# Reading a nanobody interface swap by swap

The target is a bacterial GFA family protein.

Target sequence: MTRAAQAVPSATCHCGSVRIRVRRAPRTVTRCNCSICRRYGALWAYYGASAVQIEAPKGGLSTYSWRRKVRAFFRCKRCGCITHYKYRKKWGSGSIAINATNFAPEVLEGVRVRELDGASTWTWKYST

Starting nanobody, numbered sequentially along the chain: QLQLVESGGGLVQAGGSMRLSCAASGTILPFEMGWHRQAPGKQRELVAKIVIDKPYYDDSVKGRFTISRDNTKNTVYLQMNSLKVEDTAVYYCAAVVLPGPPTEYWGQGTQVTVSS

Here is the predicted structure of the unmutated complex.
């Protein structure tokens, strides 16, 4: 298989207002069972900030942070889709977690899902 | 690249106490820091870790060991009390910078020997 055939994947929120471009398709996503992640139903793909471009209209994203305010969760203001989160300040140094459920389903075919027990033990489990 | 430097190991009598320290280089706070240990002939096992500011302990050390971190010094500590001969091992500091696919950094290890 040649490398030339592969388009760089992108994702959008449901209404299309927020677009996420990544340097390469995710190979692994994380499902975390902590309080907020389970409510979002998110599958997190982690990238360095230089590997992700997020495009939205001015004022088109809203944020949520709670308690220690370590993470800022972003969503499209129009349709409400959870698009990504970032760590605040010095935590995690420039990473962005993309909610990979915003990719077309075929982008996620064969992607490994890692289970993170963020609710209690903070341990990784083997998965698919 | 994150560098981890352990200190504080050595020889101690059973029932005694010892404190391990591990300093991480730079200004970036690792998401997780912790301690693993490896006794001769055994596999490396988690002792304790702290994720952001929440500690987690292996059952074998609960009530005896306390993990804490000082974010101003980018340092994690393991206070070990009521030490037993079974605690004898090389203790390794570990850090995870990002919560995604784990990027794990390890120190060189420090020997803790508990004599009876």
């Amino acid at each position: 298989m040649t490398r030339a055939a592969q388009a760089v994947p992108s994702a959008t929120c449901h209404c299309g207002s927020v677009r996420i471009r990544v340097r390469r398709a995710p190979r692994t996503v994380t499902r975390c069972n902590c309080s907020i992640c389970r409510r979002y139903g998110a599958l997190w793909a982690y990238y360095g900030a230089s590997a992700v471009q997020i495009e939205a209209p001015k004022g088109g994203l809203s944020t949520y942070s709670w308690r220690r305010k370590v993470r800022a969760f972003f969503r499209c203001k129009r349709c409400g889709c959870i698009t990504h989160y970032k760590y605040r300040k010095k935590w995690g140094s420039g990473s962005i977690a993309i909610n990979a459920t915003n990719f077309a389903p075929e982008v996620l075919e064969g992607v490994r899902v890692r289970e993170l027990d963020g609710a209690s033990t903070w341990t990784w489990k083997y998965s698919t | 690249q994150l560098q981890l430097v352990e200190s504080g190991g050595g020889l101690v009598q059973a029932g005694g106490s010892m404190r391990l320290s591990c300093a991480a280089s730079g200004t970036i706070l690792p998401f997780e820091m912790g301690w693993h240990r490896q006794a001769p002939g055994k596999q490396r096992e988690l002792v304790a870790k702290i994720v952001i500011d929440k500690p987690y302990y292996d059952d074998s050390v609960k009530g005896r060991f306390t993990i804490s971190r000082d974010n101003t010094k980018n340092t994690v500590y393991l206070q070990m009390n009521s030490l037993k001969v079974e605690d004898t091992a090389v203790y390794y500091c570990a850090a995870v910078v990002l919560p995604g696919p784990p990027t794990e950094y390890w120190g060189q290890g420090t020997q803790v020997t508990v004599s009876s």

All structures and binding changes here are computed rather than measured, with each outcome reflecting how a structure prediction model rates that mutant's interface.

## The three CDR loops

Problem: What does adding a hydroxyl to the binder's CDR1, through F31→Y, do?

Solution: The mutant scores below the starting design, which remains the parent sequence. The model cannot place either one reliably on the target, so no contact explains the drop.

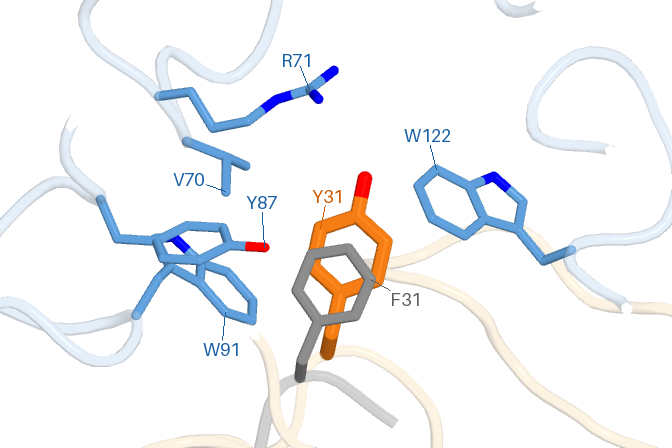
F31→Y, with the old side chain gray, the new one orange, and target residues including V70 and W122 blue. In every panel, a dashed line is a polar contact in that particular model; a bond that most other predictions lack is treated as absent in the text.

Problem: What if F31→Y comes with P101→G in CDR3?

Solution: This pair also scores below the parent sequence and is dropped. Glycine frees a backbone that proline restrains, but the binding position stays uncertain, leaving no contacts to interpret.

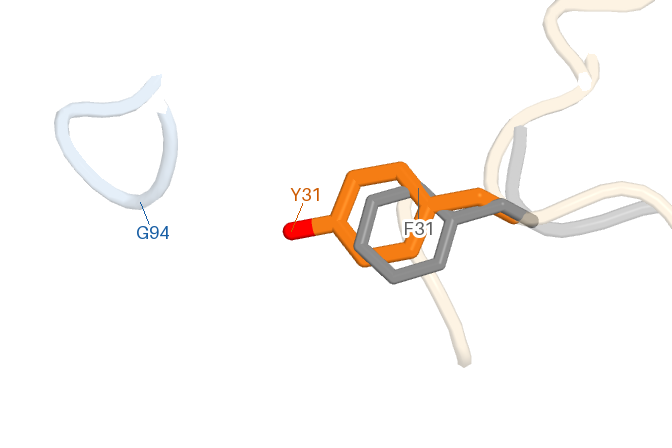
F31→Y in an overlay of the two binders, near target G94.

Problem: How does CDR2 respond to V51→I with I52→V?

Solution: The mutant lands below the parent sequence, which stays. The swaps merely shift a methyl group between neighbours, and without a dependable pose the cost is unexplained.

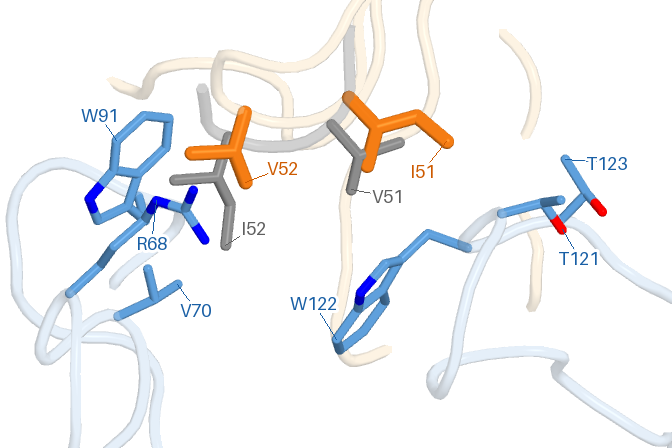
V51→I and I52→V, with target residues including R68, V70 and W91.

Problem: What follows from I28→Y in CDR1 together with P99→D in CDR3?

Solution: This mutant scores far above the parent sequence and replaces it. A defined pose emerges, with binder Y28 resting against target G92 and S93, and binder D99 touching and hydrogen-bonding to the same serine. A flat ring plausibly suits the exposed backbone at a glycine, while aspartate offers a hydrogen-bond acceptor that proline's side chain lacks. Neither swap can take the credit alone.

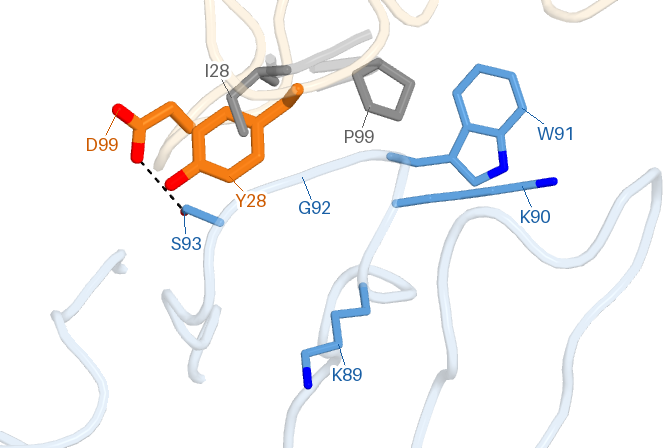
I28→Y and P99→D in an overlay, beside the target loop from K89 to S93.

Problem: What happens with E32→Q in CDR1 and G100→P in CDR3?

Solution: The result falls far below the parent sequence and is discarded. Binder E32 had a hydrogen bond to target W122, and the backbone of binder G100 bonded to target Y87 and S95. Now the whole placement is uncertain. Proline lacks an amide hydrogen and restricts backbone angles, making it a likely culprit, though the lost charge may also matter.

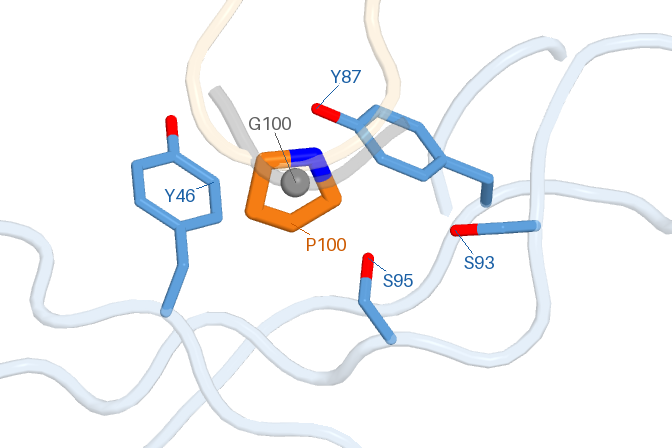
G100→P overlaid on the parent pose, near target Y46, Y87, S93 and S95.

## Around target W122

Problem: How does E104→Q, toward the end of CDR3, fare alone?

Solution: It scores above the parent sequence and is carried forward. Binder E104 only grazes target W122 and T123, and Q104 grazes these plus T121. Such light contacts explain little. Since glutamine keeps the size but drops the charge, one inference is that this edge prefers a neutral side chain to an acid.

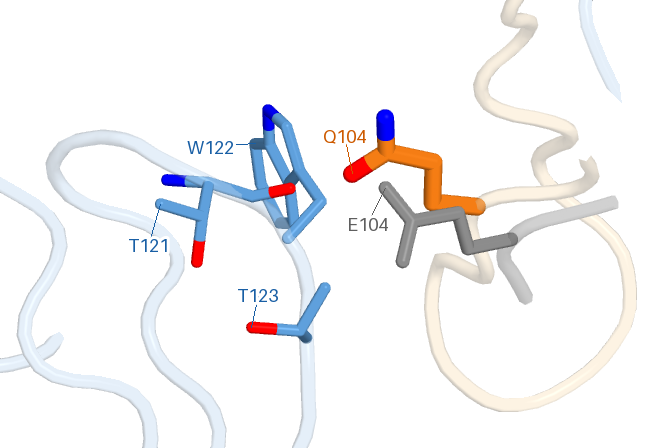
E104→Q beside target T121, W122 and T123.

Problem: What does F31→Y do in this new background?

Solution: The mutant scores about level with the parent sequence and is not adopted. Either ring lies against target V70 and W122, suggesting that the ring does the work and the hydroxyl adds little. Binder Y28 also gains contact with target K90, to no evident benefit.

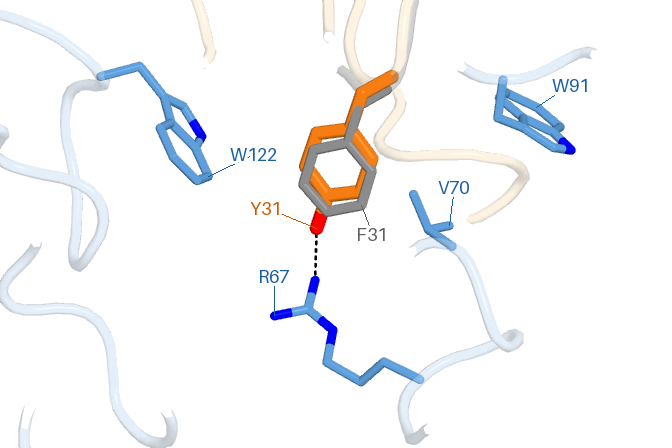
F31→Y among target R67, V70, W91 and W122.

## The target's K90 to S95 loop

Problem: Where do Y28→I and E32→S in CDR1, with G100→L in CDR3, leave the design?

Solution: Far below the parent sequence, so none is kept. The swaps remove the ring lying on target G92 and S93, shorten a glutamate that by now only brushes target W122, and add bulk where the binder's backbone meets target Y87 and S95. No reliable pose survives, and the blame cannot be divided.

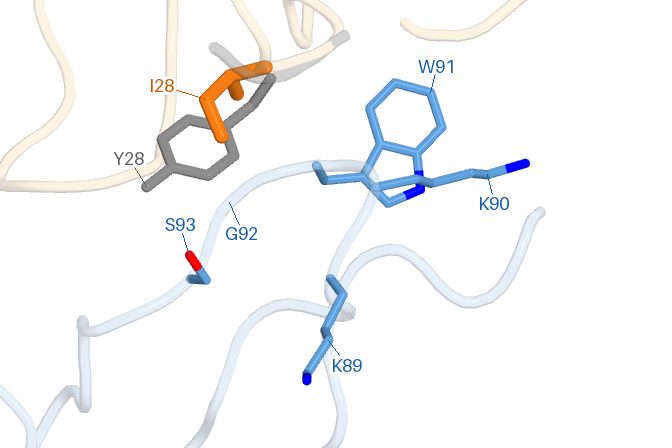
Y28→I beside target K90, W91, G92 and S93.

Problem: What about L29→Y and E32→R in CDR1, with D99→S in CDR3?

Solution: This mutant scores far below the parent sequence and is set aside. Binder Y29 still touches target W91 but lacks leucine's backbone hydrogen bond with target K90. The shorter binder S99 loses the bond to target S93. Binder Y28 also loses target G92, and G100 loses target S95. Binder R32 lies against target W122 and bonds to the backbone of S120 and T121, but this apparently cannot offset the losses along the loop.

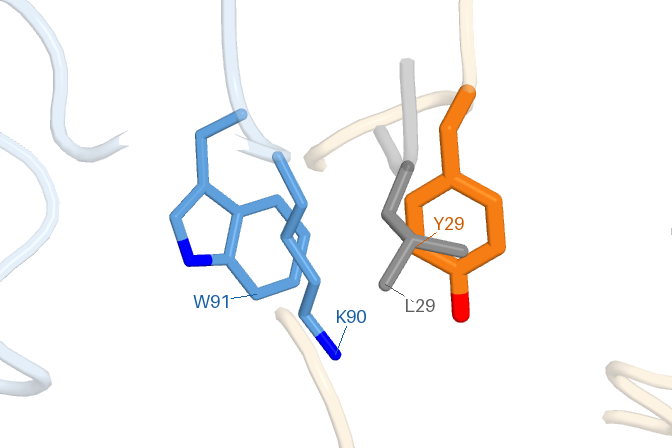
L29→Y next to target K90 and W91.

Problem: How does CDR3 take L98→I, P102→T and Q104→R together?

Solution: The trio scores far below the parent sequence, which stands. Binder L98 had nestled against target V70, Y87 and W91 while pairing its backbone with that of S93. Binder P102 had covered target L116 and W122, with Q104 at the fringe. The mutant has no trustworthy placement. Branching near the backbone, the loss of proline's rigidity or the added charge could each contribute.

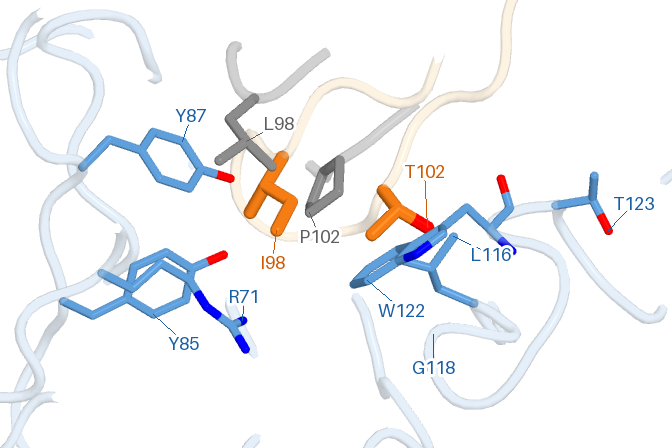
L98→I and P102→T overlaid on the parent pose, with target residues including Y87, L116 and W122.

Problem: What do Y28→I and G100→L do when binder E32 is left alone?

Solution: The mutant again scores far below the parent sequence and is rejected. Its pose is unresolved, so the earlier collapse did not require E32→S. Leucine may crowd the close approach to target Y87 and S95, and isoleucine may cover target G92 and S93 less well than a ring.

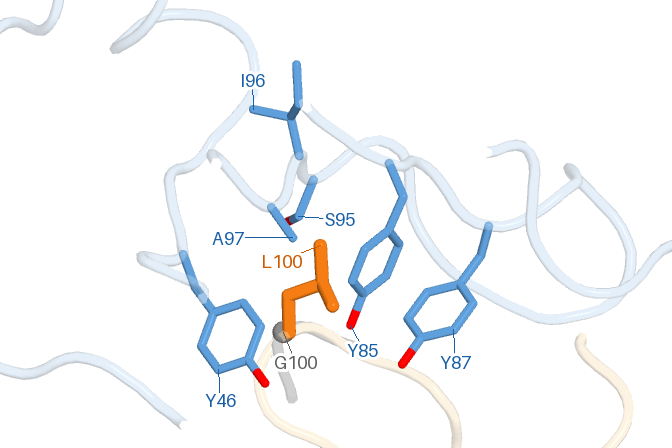
G100→L with target residues including Y46, Y85, Y87 and S95.

Problem: What comes of Y28→H and F31→Y in CDR1, plus I52→V in CDR2?

Solution: The combination scores above the parent sequence and takes its place. Binder H28 reaches target K90 and W91 as well as G92 and S93. Binder Y31 keeps target V70 and W122, while the smaller V52 keeps target R68 and W91 but gives up V70.

Elsewhere, binder E32 regains its hydrogen bond to target W122, binder K54 meets target R68, and binder P101 trades target W124 for R114. Histidine's broader contact is an appealing explanation, but no mutant isolates it.

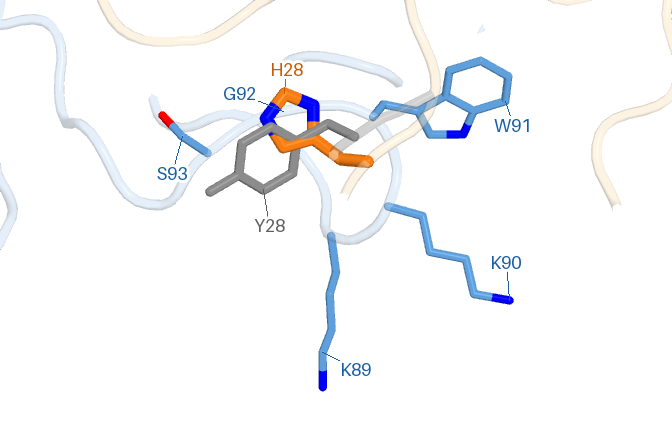
Y28→H along the target loop from K89 to S93.

Problem: What is the effect of H28→I in CDR1 with Q104→Y in CDR3?

Solution: The score drops far below that of the parent sequence, which is retained. Binder I28 touches target G92 and S93 but misses K90 and W91. The binder's framework R69 also loses target W91, while its P101 regains target W124. Binder Y104 lies against target W122, as Q104 does in the parent. The contacts point toward position 28, although tyrosine's bulk may share the blame.

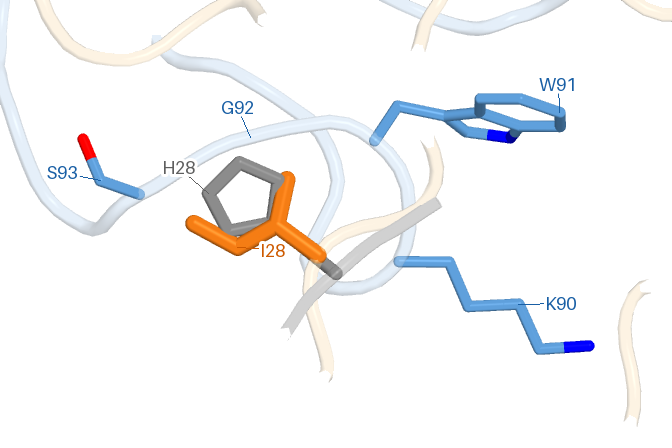
H28→I beside target K90, W91, G92 and S93.

## Target W122, R68 and their surroundings

Problem: How do P30→Y and E32→V in CDR1 compare with the parent sequence?

Solution: They score below it and are not kept. Binder position 30 only skims target W91 with either side chain. Valine cannot supply the hydrogen bond that binder E32 makes to target W122, a plausible cost. Binder R69 also loses target W91, and binder P101 shifts from target R114 to W124.

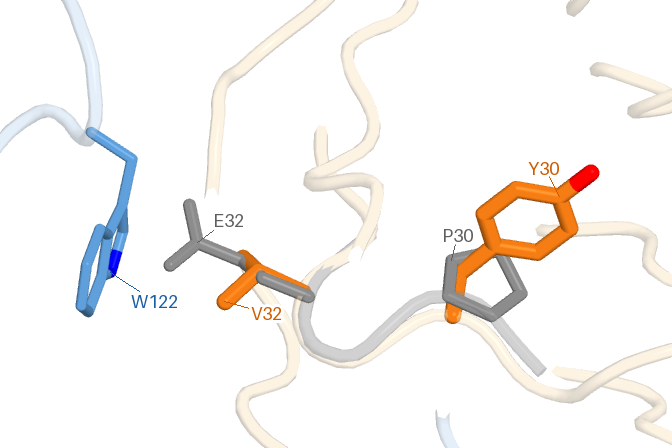
P30→Y and E32→V with target W122.

Problem: What if each CDR takes one swap: L29→Y, V51→Y and P102→K?

Solution: The mutant comes in far below the parent sequence, which holds. Binder Y29 touches target K90 and W91 without the backbone bond to K90. Binder Y51 loses valine's backbone bond to target R68 and finds no lasting contact. Binder K102 still touches target W122 and bonds to its backbone, but leaves L116.

Binder H28, E32 and K54 also lose interactions, while Y31, L98 and P101 gain some. The new contacts seem a poor exchange for the old ones.

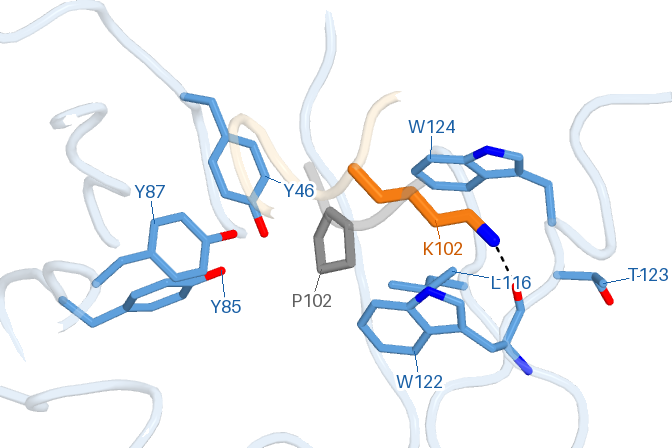
P102→K with target residues including Y87, L116 and W122.

Problem: What do two tyrosines do, D53→Y in CDR2 and G100→Y in CDR3?

Solution: They score far below the parent sequence and are left out. Binder D53 had only a glancing contact with target R68, whereas the G100 backbone bonded to target Y87 and S95. The model no longer settles on a pose. Every replacement of G100 shares this result, suggesting a need for glycine's small size or flexibility, though each comes with other swaps.

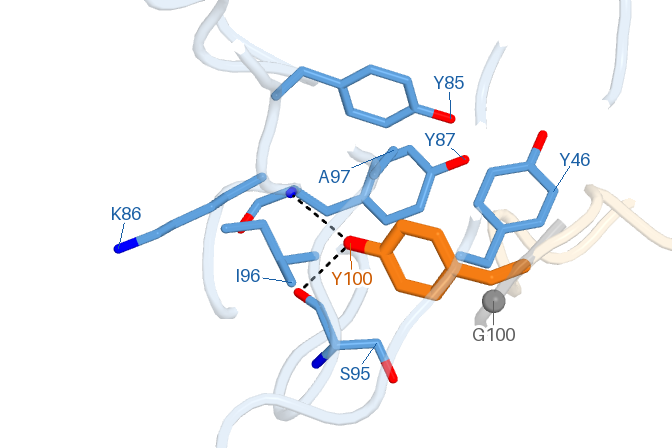
G100→Y with target residues including Y46, Y85, Y87 and S95.

## The whole interface

The best design carries I28→H, F31→Y, I52→V, P99→D and E104→Q. It scores far above the start, and its predicted interface is moderately confident.

Final sequence: QLQLVESGGGLVQAGGSMRLSCAASGTHLPYEMGWHRQAPGKQRELVAKIVVDKPYYDDSVKGRFTISRDNTKNTVYLQMNSLKVEDTAVYYCAAVVLDGPPTQYWGQGTQVTVSS

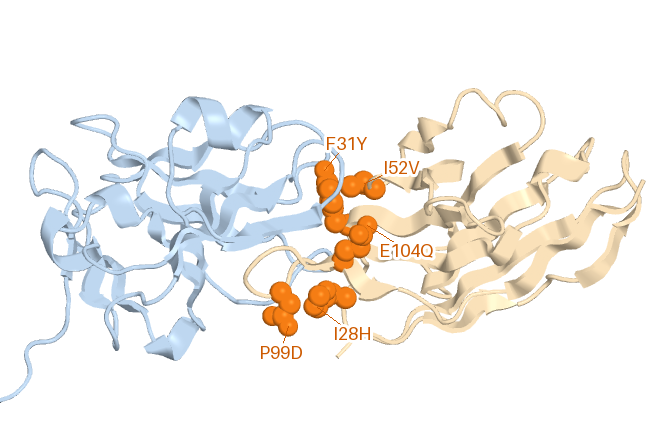
The final complex, with the target pale blue, the binder pale orange, and side chains that differ from the start as orange spheres.

Along the target's K90 to S95 loop, the predictions favor a binder with a ring at 28 (histidine in the best design), leucines at 29 and 98 that pair their backbones with the loop, aspartate at 99 and glycine at 100.

Around target W122, they favor phenylalanine or tyrosine at binder position 31, glutamate at 32, proline at 102 and glutamine at 104, the only gain traced to a single swap. Binder V96 adds contact there, while V51, V52 and K54 meet target R68.

The swaps to avoid, judging from combined mutants, are those that replace binder G100, put isoleucine at 28, or sacrifice the backbone hydrogen bonds at 29, 51 and 98, even when new contacts appear elsewhere.